Fitting a nanobody to a Bacillus ImmA/IrrE family metallo-endopeptidase

This site on a Bacillus ImmA/IrrE family metallo-endopeptidase mixes greasy strand residues with amides and charges on the neighboring helices and loops. A binder has to cover the nonpolar surface without stranding polar groups that would otherwise be bonded to water. All structures and binding effects here are computed, not measured.

The target sequence is: MYTDKRIKHIAQHVINHHQSNDPQVLSQQLDIIILPSNLGSKINGFLQYHEGANKYLIHLNNNLEFHDQQATIAHELGHYFLHKEFNTFKIKKTSIVLESKLESQANTFAAELLLPDSLLKGTDLCMRNTLSAETIAARYNVPIALAEIKYKQNKTLSIYNRRENFLKNHVVII

The starting nanobody, numbered sequentially rather than by an antibody scheme, is: QVQLQESGGGLVQAGGSLRLSCAASGNTYAYGQIGWYRQAPGKEREFVAAISLLGTTFYADSVKGRFTISRDNAKNTVYLQMNSLKPEDTAVYYCASNILPYWGQGTQVTVSS

Modelled complex:
């Protein structure tokens, strides 16, 4: 299992290596086939290894709006980068708890891909004053669940930085 | 503006062949992966074949071994060579990119028995 810090570093490496964080550009560069189809109302997409073609496919629900399609591709790229070798050994016997952890990691990867730290630093006012998940989602056109990951991550850092600055100024509030 | 144009459809007898063309104009990077889809009367549109920018191909099981997708990057054109045609291949055929789908008018393929 990957830590959040490790997942962030993997996503940063992917962006730097491919010179893009666009999920469709990344899929093209990795030679991953995207197959839009009607997957019903409950499934956004899934990653498949096709043994006959020796290639990865991303199945993408064609009833999704664009930003949900982008987020879905980013999520499936998370499985491609983080869980490819795990799938080889354990996919057939995945428990509900293990499956939930794998999905959480794929969402963390998608959040780091679509909302890299360099992008968020450019909004100093929002990050230093009060940053909400809704503001992140609206400004960058990403699903709220991914914005929440980055909001919680940045809220923790903001609280820590305020506490350090406060202590350096010799004023402590208990 | 949409810049994919299908052509090459027609009437053909069972066992015959047709080649469909999907011509792209403008920036080819915007068209990356190109796929062929078909819709028979009263049925949902279904996937037929796809080709990536790097030339990787993938086929629906119903056409594998009979259809070949290829691309000519110098002409910005993707082809679907359809051999051993069957009456059940009768449909309107569409090409589309993996960027938000545009569905044009398509090209009619009719296979008579």
């Amino acid at each position: 299992m990957y830590t959040d810090k490790r997942i962030k570093h993997i996503a940063q490496h992917v962006i730097n290596h491919h010179q893009s964080n666009d999920p469709q550009v990344l899929s093209q560069q990795l030679d991953i086939i995207i197959l839009p189809s009607n997957l019903g109302s409950k499934i956004n997409g899934f990653l498949q290894y096709h043994e006959g073609a020796n290639k990865y496919l991303i199945h993408l629900n064609n009833n999704l709006e664009f930003h949900d399609q982008q987020a879905t591709i980013a999520h499936e790229l998370g499985h491609y980068f983080l869980h490819k070798e795990f799938n080889t050994f354990k996919i057939k016997k995945t428990s509900i708890v293990l499956e939930s952890k794998l999905e959480s990691q794929a969402n963390t990867f998608a959040a780091e891909l679509l909302l890299p730290d360099s992008l968020l630093k450019g909004t100093d006012l929002c990050m230093r004053n009060t940053l909400s998940a809704e503001t992140i989602a609206a400004r960058y056109n990403v699903p709220i669940a991914l914005a929440e990951i980055k909001y919680k991550q940045n809220k923790t850092l903001s609280i820590y930085n305020r506490r350090e600055n406060f202590l350096k100024n010799h004023v402590v509030i208990i | 503006q949409v810049q994919l144009q299908e052509s090459g459809g027609g009437l053909v007898q069972a066992g015959g062949s047709l080649r469909l063309s999907c011509a792209a104009s403008g920036n080819t990077y915007a068209y990356g992966q190109i796929g062929w889809y078909r819709q028979a009367p009263g049925k949902e549109r279904e996937f037929v074949a796809a080709i990536s920018l790097l030339g990787t191909t993938f086929y629906a099981d119903s056409v594998k071994g009979r259809f070949t997708i290829s691309r000519d990057n110098a002409k910005n054109t993707v082809y679907l060579q359809m051999n051993s045609l069957k009456p059940e291949d009768t449909a309107v055929y569409y090409c589309a990119s993996n960027i938000l789908p545009y569905w044009g008018q398509g090209t009619q393929v009719t296979v008579s028995s």

In this first reference, binder Q33 lies against target I33 and hydrogen-bonds to the backbone of target I34. Binder F47 and F58 cover target L35, the CDR2 residues S52, L54 and T56 gather around target D31, and binder L100 meets target F66.

The first mutant, I99L in CDR3, is expected to make little difference. Leucine rests against target Q24, which isoleucine only grazes, and binder Y37 picks up target P36. The extra contact brings no clear gain, and the change is not kept.

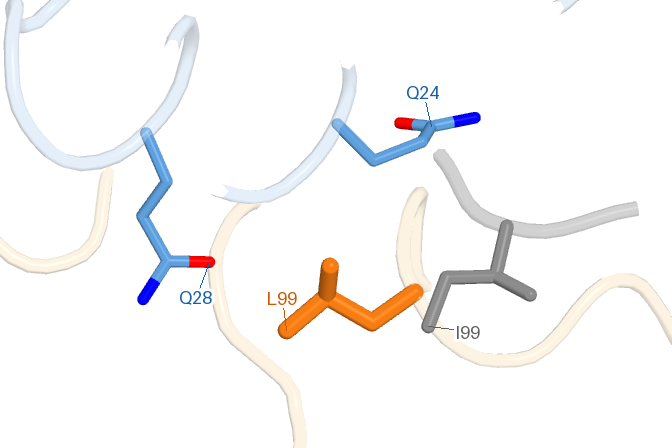
I99L beside target Q24 and Q28, with the old side chain gray, the new one orange and target residues blue. Dashes in these pictures mark polar contacts in a single prediction; the text follows the consensus of the predictions, so the two can differ.

Q33L+L54G is expected to hurt badly, leaving no reliable binding geometry. Leucine in CDR1 cannot make the glutamine's hydrogen bond to the backbone of target I34, and glycine in CDR2 has no side chain to lay against target D31. Either loss could be responsible.

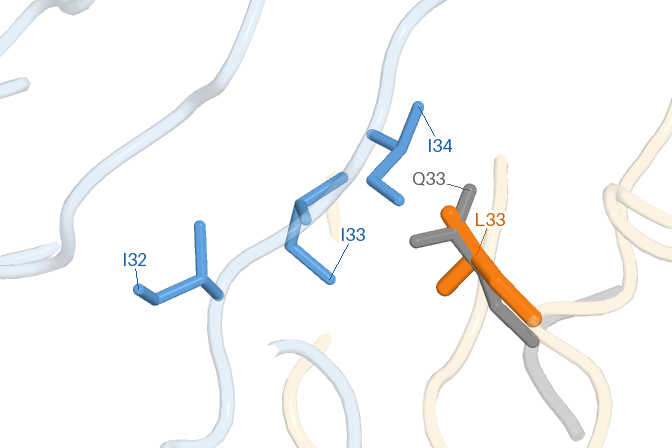
Q33L overlaid on the reference pose, near target I32, I33 and I34.

With F58Y alone, the change is expected to hurt severely, and the nanobody cannot be placed with confidence. The CDR2 phenylalanine sits among target L35, H50 and L57. Tyrosine adds only a hydroxyl, so this largely nonpolar patch probably lacks room or a partner for it.

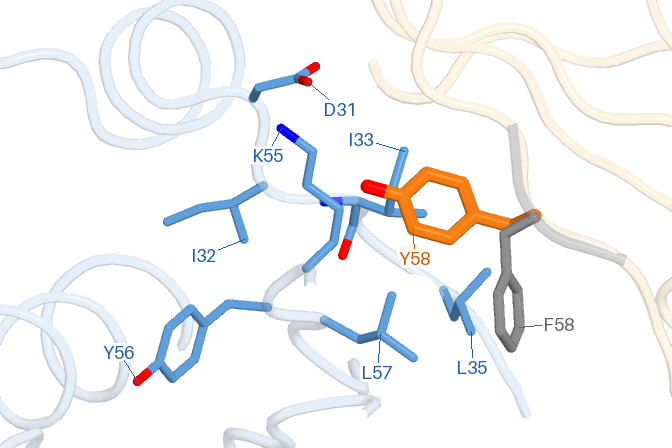
F58Y overlaid on the reference pose, with target I33, L35, K55 and L57 nearby.

T56S, also in CDR2, is expected to help. Threonine bonds to target D31 and touches target K55, while serine keeps both contacts and also hydrogen-bonds to the lysine. Dropping the methyl may free the hydroxyl to serve both partners. This mutant becomes the reference.

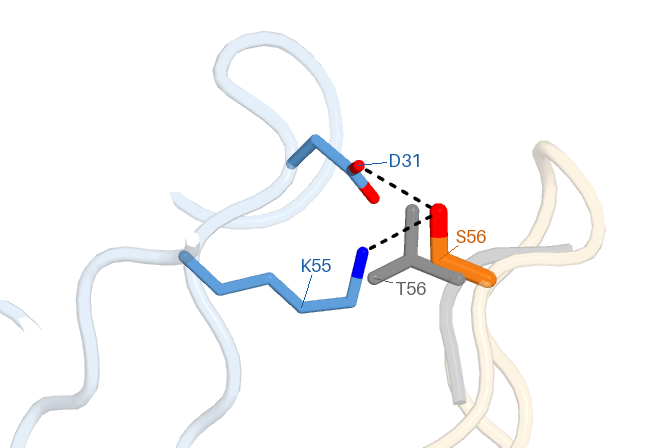
T56S with target D31 and K55.

The CDR2 mutant L53S+L54Y+F58L is expected to hurt greatly and has no trustworthy pose. In the reference, binder L53 brushes target Q28, binder L54 meets target D31, and binder F58 spans target L35, H50, A53 and L57. A leucine may underfill the ring's place, but the three changes cannot be separated.

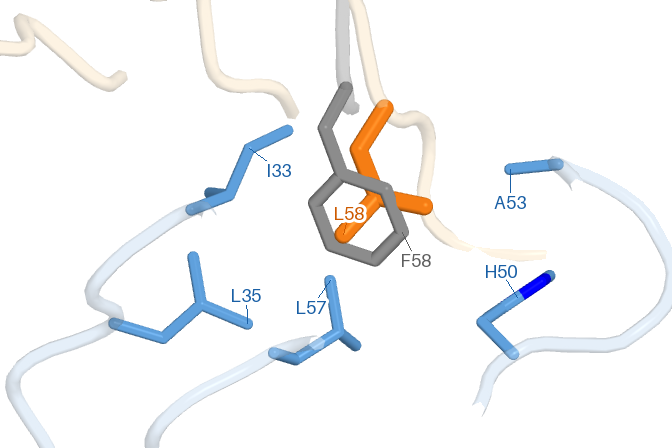
F58L among target I33, L35, H50, A53 and L57.

S52Y+F58Y+I99N is expected to hurt heavily, again without a dependable pose. It replaces the serine bonded to target D31 with a bulky ring and makes a marginal contact with target Q24 polar. Since F58Y is damaging alone, this says little about the other two changes.

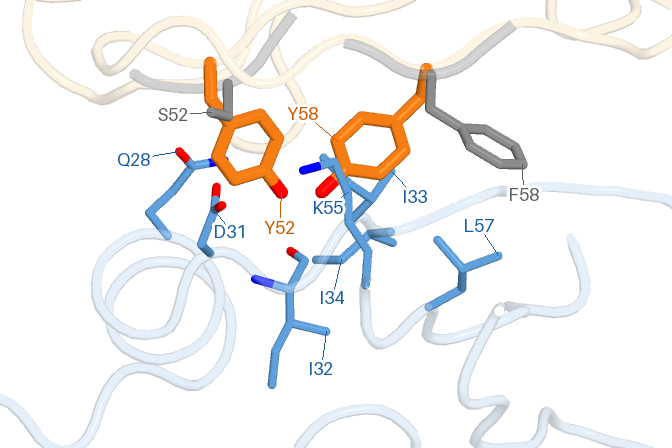
F58Y and S52Y overlaid on the reference pose, near target D31, I33, K55 and L57.

For L54T+N98L, the expected effect is about neutral. Threonine turns simple contact with target D31 into a hydrogen bond. In CDR3, leucine settles against target I34 and P36, where asparagine only skims Q24 and I34. The contacts do not explain the lack of gain, and neither change is kept.

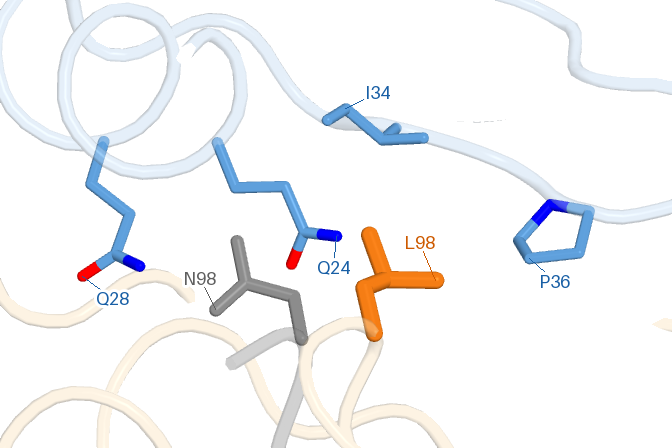
N98L with target Q24, Q28, I34 and P36.

A50W+I99L is expected to help. The CDR2 alanine makes no lasting contact, whereas tryptophan stretches across target I33, L35 and P36 and hydrogen-bonds to the backbone of I34. An indole suits an exposed strand, offering both a broad nonpolar face and an NH donor.

The pose shifts, bringing binder Q33 against target I34, binder L53 against target Q28, and binder Y37 into a bond with the backbone of target P36. Binder L99 remains peripheral and was neutral earlier, so tryptophan is the likelier cause, though it is not tested alone. Both changes enter the reference.

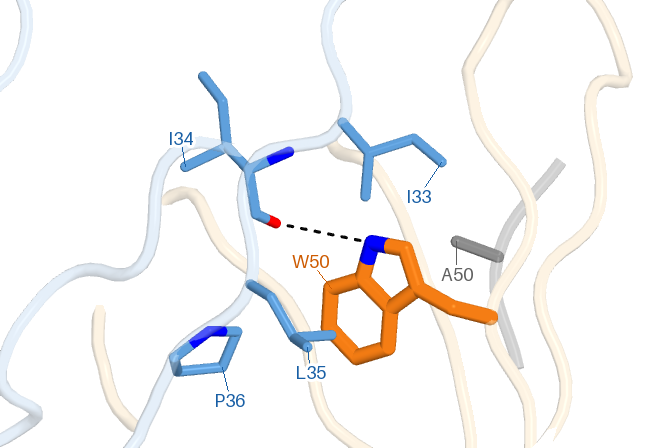
A50W with target I33, I34, L35 and P36.

Next, S52L+L53K is expected to help. Leucine 52 gives up serine's bond to target D31 but lies against both D31 and I33 of the target, plausibly extending the nonpolar cover. Position 53 trades side-chain contact with target Q28 for a backbone hydrogen bond. Binder G32 gains a backbone bond to Q28 too, while binder L54 leaves target D31. The pair is carried forward.

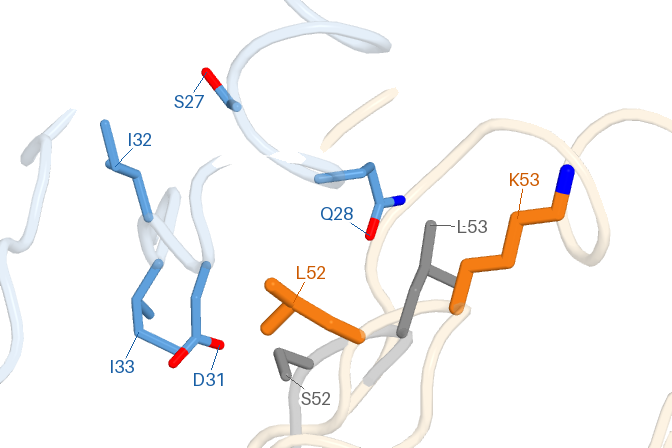
S52L and L53K near target Q28, D31 and I33.

K53N+L54S+L100N is expected to help. Asparagine 53 keeps the backbone bond to target Q28 and also nestles against it. The two leucines are by now making little or no contact, and their replacements make no steady ones, so polar residues may simply suit these spots. Elsewhere, binder Y31 gains a backbone bond to target Q24, binder Q33 reaches target Q28, and binder W103 meets target P36. No single change can take the credit, and all three join the reference.

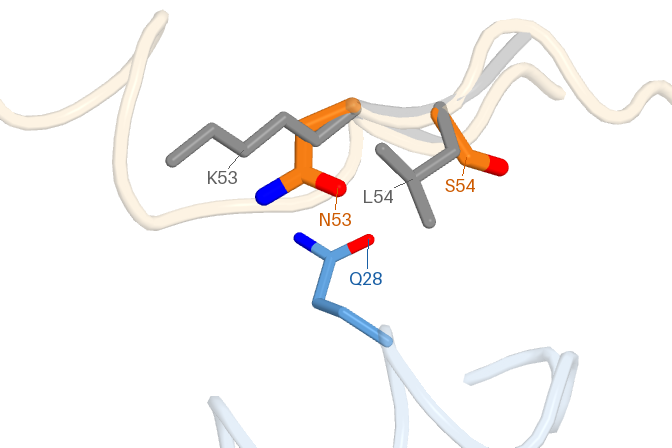
K53N and L54S beside target Q28.

G32I+S97G is expected to hurt a great deal. Position 32 loses its backbone bond to target Q28, while position 97 only grazes target P36 either way. Binder L99 gains contact with target Q24, but binder Y31 loses its bonds to target D22 and Q24 and its contact with F66. A branched side chain may disrupt a CDR1 shape that glycine allows, although S97G could contribute.

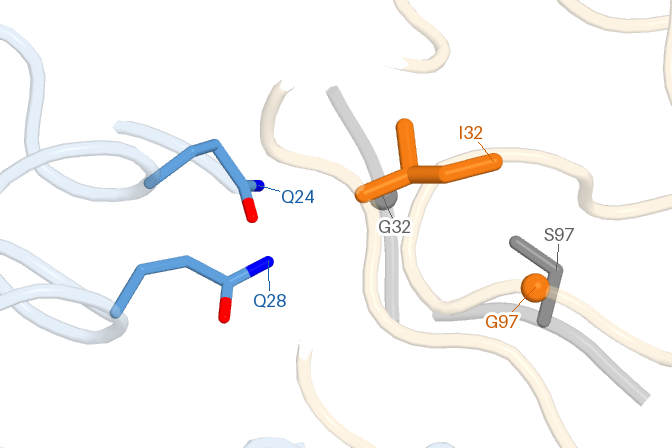
G32I and S97G with target Q24 and Q28.

F58N+N98Y+L99H is expected to hurt sharply, with no credible pose. It removes the ring now lying among target I33, H50, A53, K55 and L57, the asparagine bonded to target Q24, and the leucine against target F66. Any of these could matter.

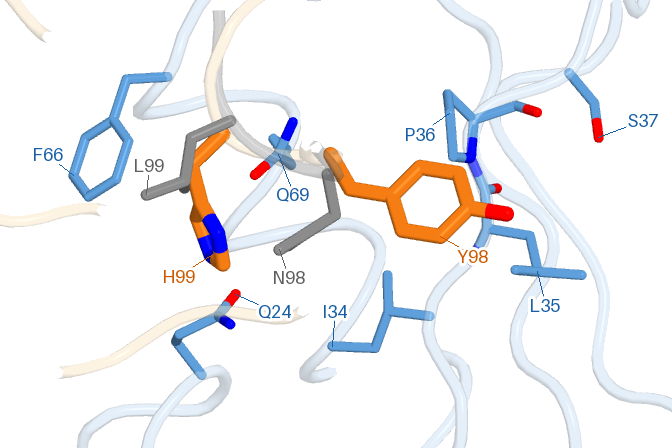
N98Y and L99H overlaid on the reference pose, near target Q24, I34, P36 and F66.

The single change N53D is expected to hurt badly, leaving the pose unresolved. Asparagine sits against target Q28 and bonds to it through the backbone. Aspartate has nearly the same shape, and leucine and lysine were both accommodated here, so negative charge is the likely problem, perhaps because target D31 is nearby.

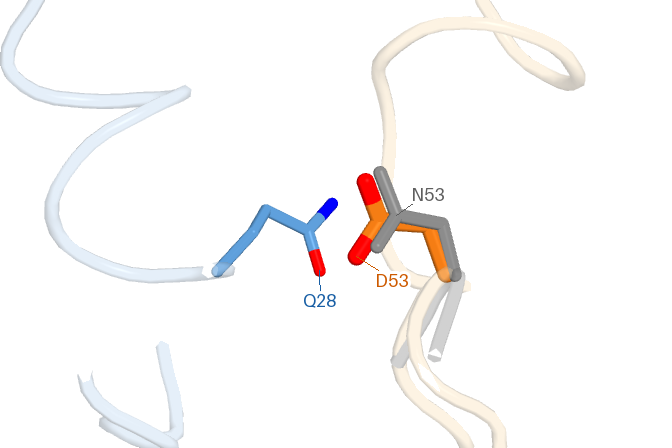
N53D overlaid on the reference pose, beside target Q28.

In CDR3, L99Q+Y102G is expected to hurt strongly. Binder Y102 touches target P36 and N62 and bonds to Q69 and the backbone of L64, none of which glycine maintains. Glutamine 99 leaves target F66 and just brushes Q24. Binder Y31 also loses target D22 and Q24, suggesting that the damage spreads to CDR1.

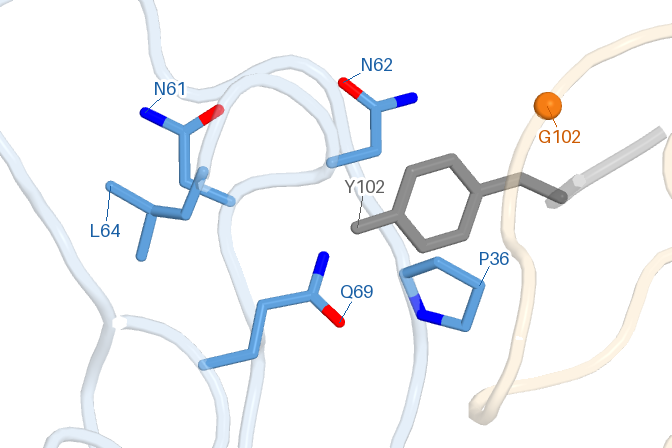
Y102G with target P36, N62, L64 and Q69.

W50Y+S56I+F58Y is expected to hurt severely, and no convincing pose emerges. It swaps the indole covering the target strand for a smaller ring and removes the hydroxyl bonded to target D31 and K55. It also contains F58Y, which could account for the result by itself.

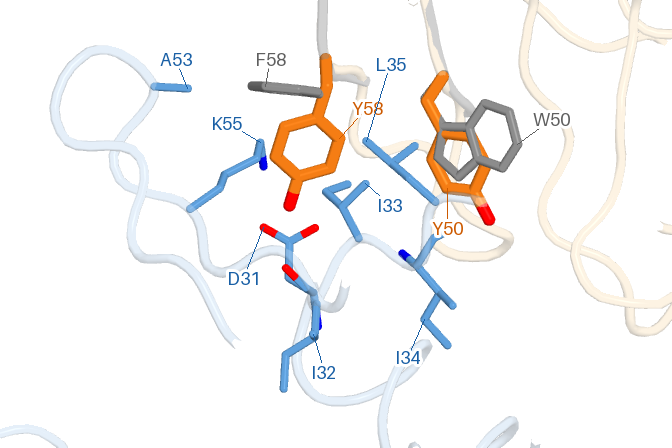
W50Y and F58Y overlaid on the reference pose, near target I33, I34, L35 and K55.

L99I+N100Q is expected to leave binding about the same. Isoleucine gives up target F66 for glancing contacts with Q24 and Q69, glutamine skims target L64 and Q69, and binder L52 gains target Q28. The leucine's contact with F66 therefore seems dispensable. The reference stays.

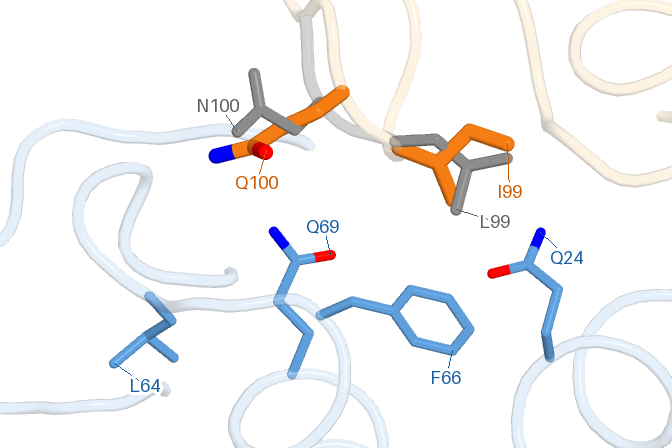
L99I and N100Q with target Q24, L64, F66 and Q69.

L99R is expected to hurt greatly. Arginine leaves target F66 to lie against and hydrogen-bond to target Q24, and binder S54 gains a bond to target D31. However, binder Y31 loses its hold on target D22 and its backbone bond to Q24. The arginine probably displaces CDR1, costing more than the new bonds return.

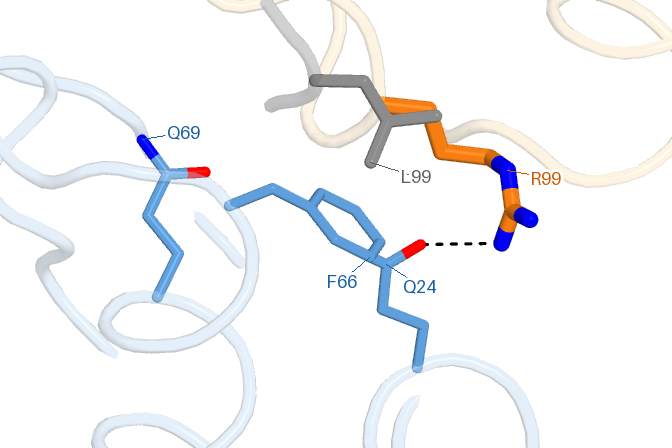
L99R with target Q24, F66 and Q69.

The best design overall is the reference established by K53N+L54S+L100N. It differs from the start by A50W+S52L+L53N+L54S+T56S+I99L+L100N and is predicted to bind far better, with a confidently modelled interface.

Its sequence is: QVQLQESGGGLVQAGGSLRLSCAASGNTYAYGQIGWYRQAPGKEREFVAWILNSGSTFYADSVKGRFTISRDNAKNTVYLQMNSLKPEDTAVYYCASNLNPYWGQGTQVTVSS

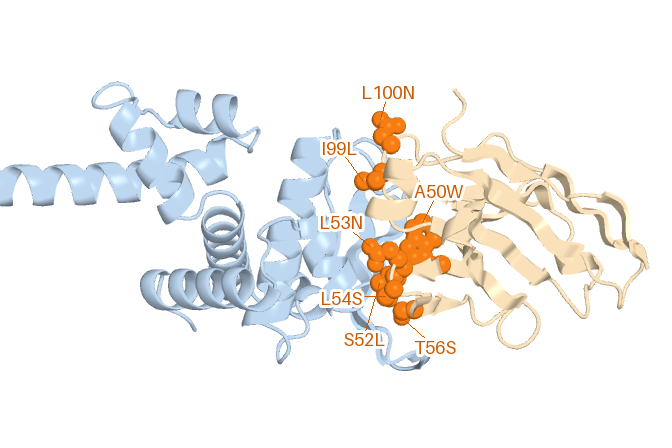
The final complex, with the target pale blue, the binder pale orange and side chains that differ from the start as orange spheres.

The predictions favor a binder that covers the target strand from I33 to P36 with nonpolar side chains while bonding to its backbone. Binder W50 and Q33 do both, supported by Y37, F47, L52 and W103. Binder position 58 favors phenylalanine, against target I33, H50, A53, K55 and L57.

Around that core, the models favor a small hydroxyl at binder 56 for target D31 and K55, and a neutral amide at binder 53 against target Q28. Binder Y31 and G32 hold the region of target D22, Q24 and Q28, binder N98 bonds to Q24, and binder Y102 reaches target L64 and Q69. Leucine or isoleucine suits binder 99, while 54 and 100 can be polar.

The clearest things to avoid in the binder are tyrosine at 58, aspartate at 53 and arginine at 99. Bulk at 32 and loss of Q33 or Y102 are also suspect, though seen only alongside other changes. A new contact is predicted to be a poor bargain if it pulls binder Y31 off the target.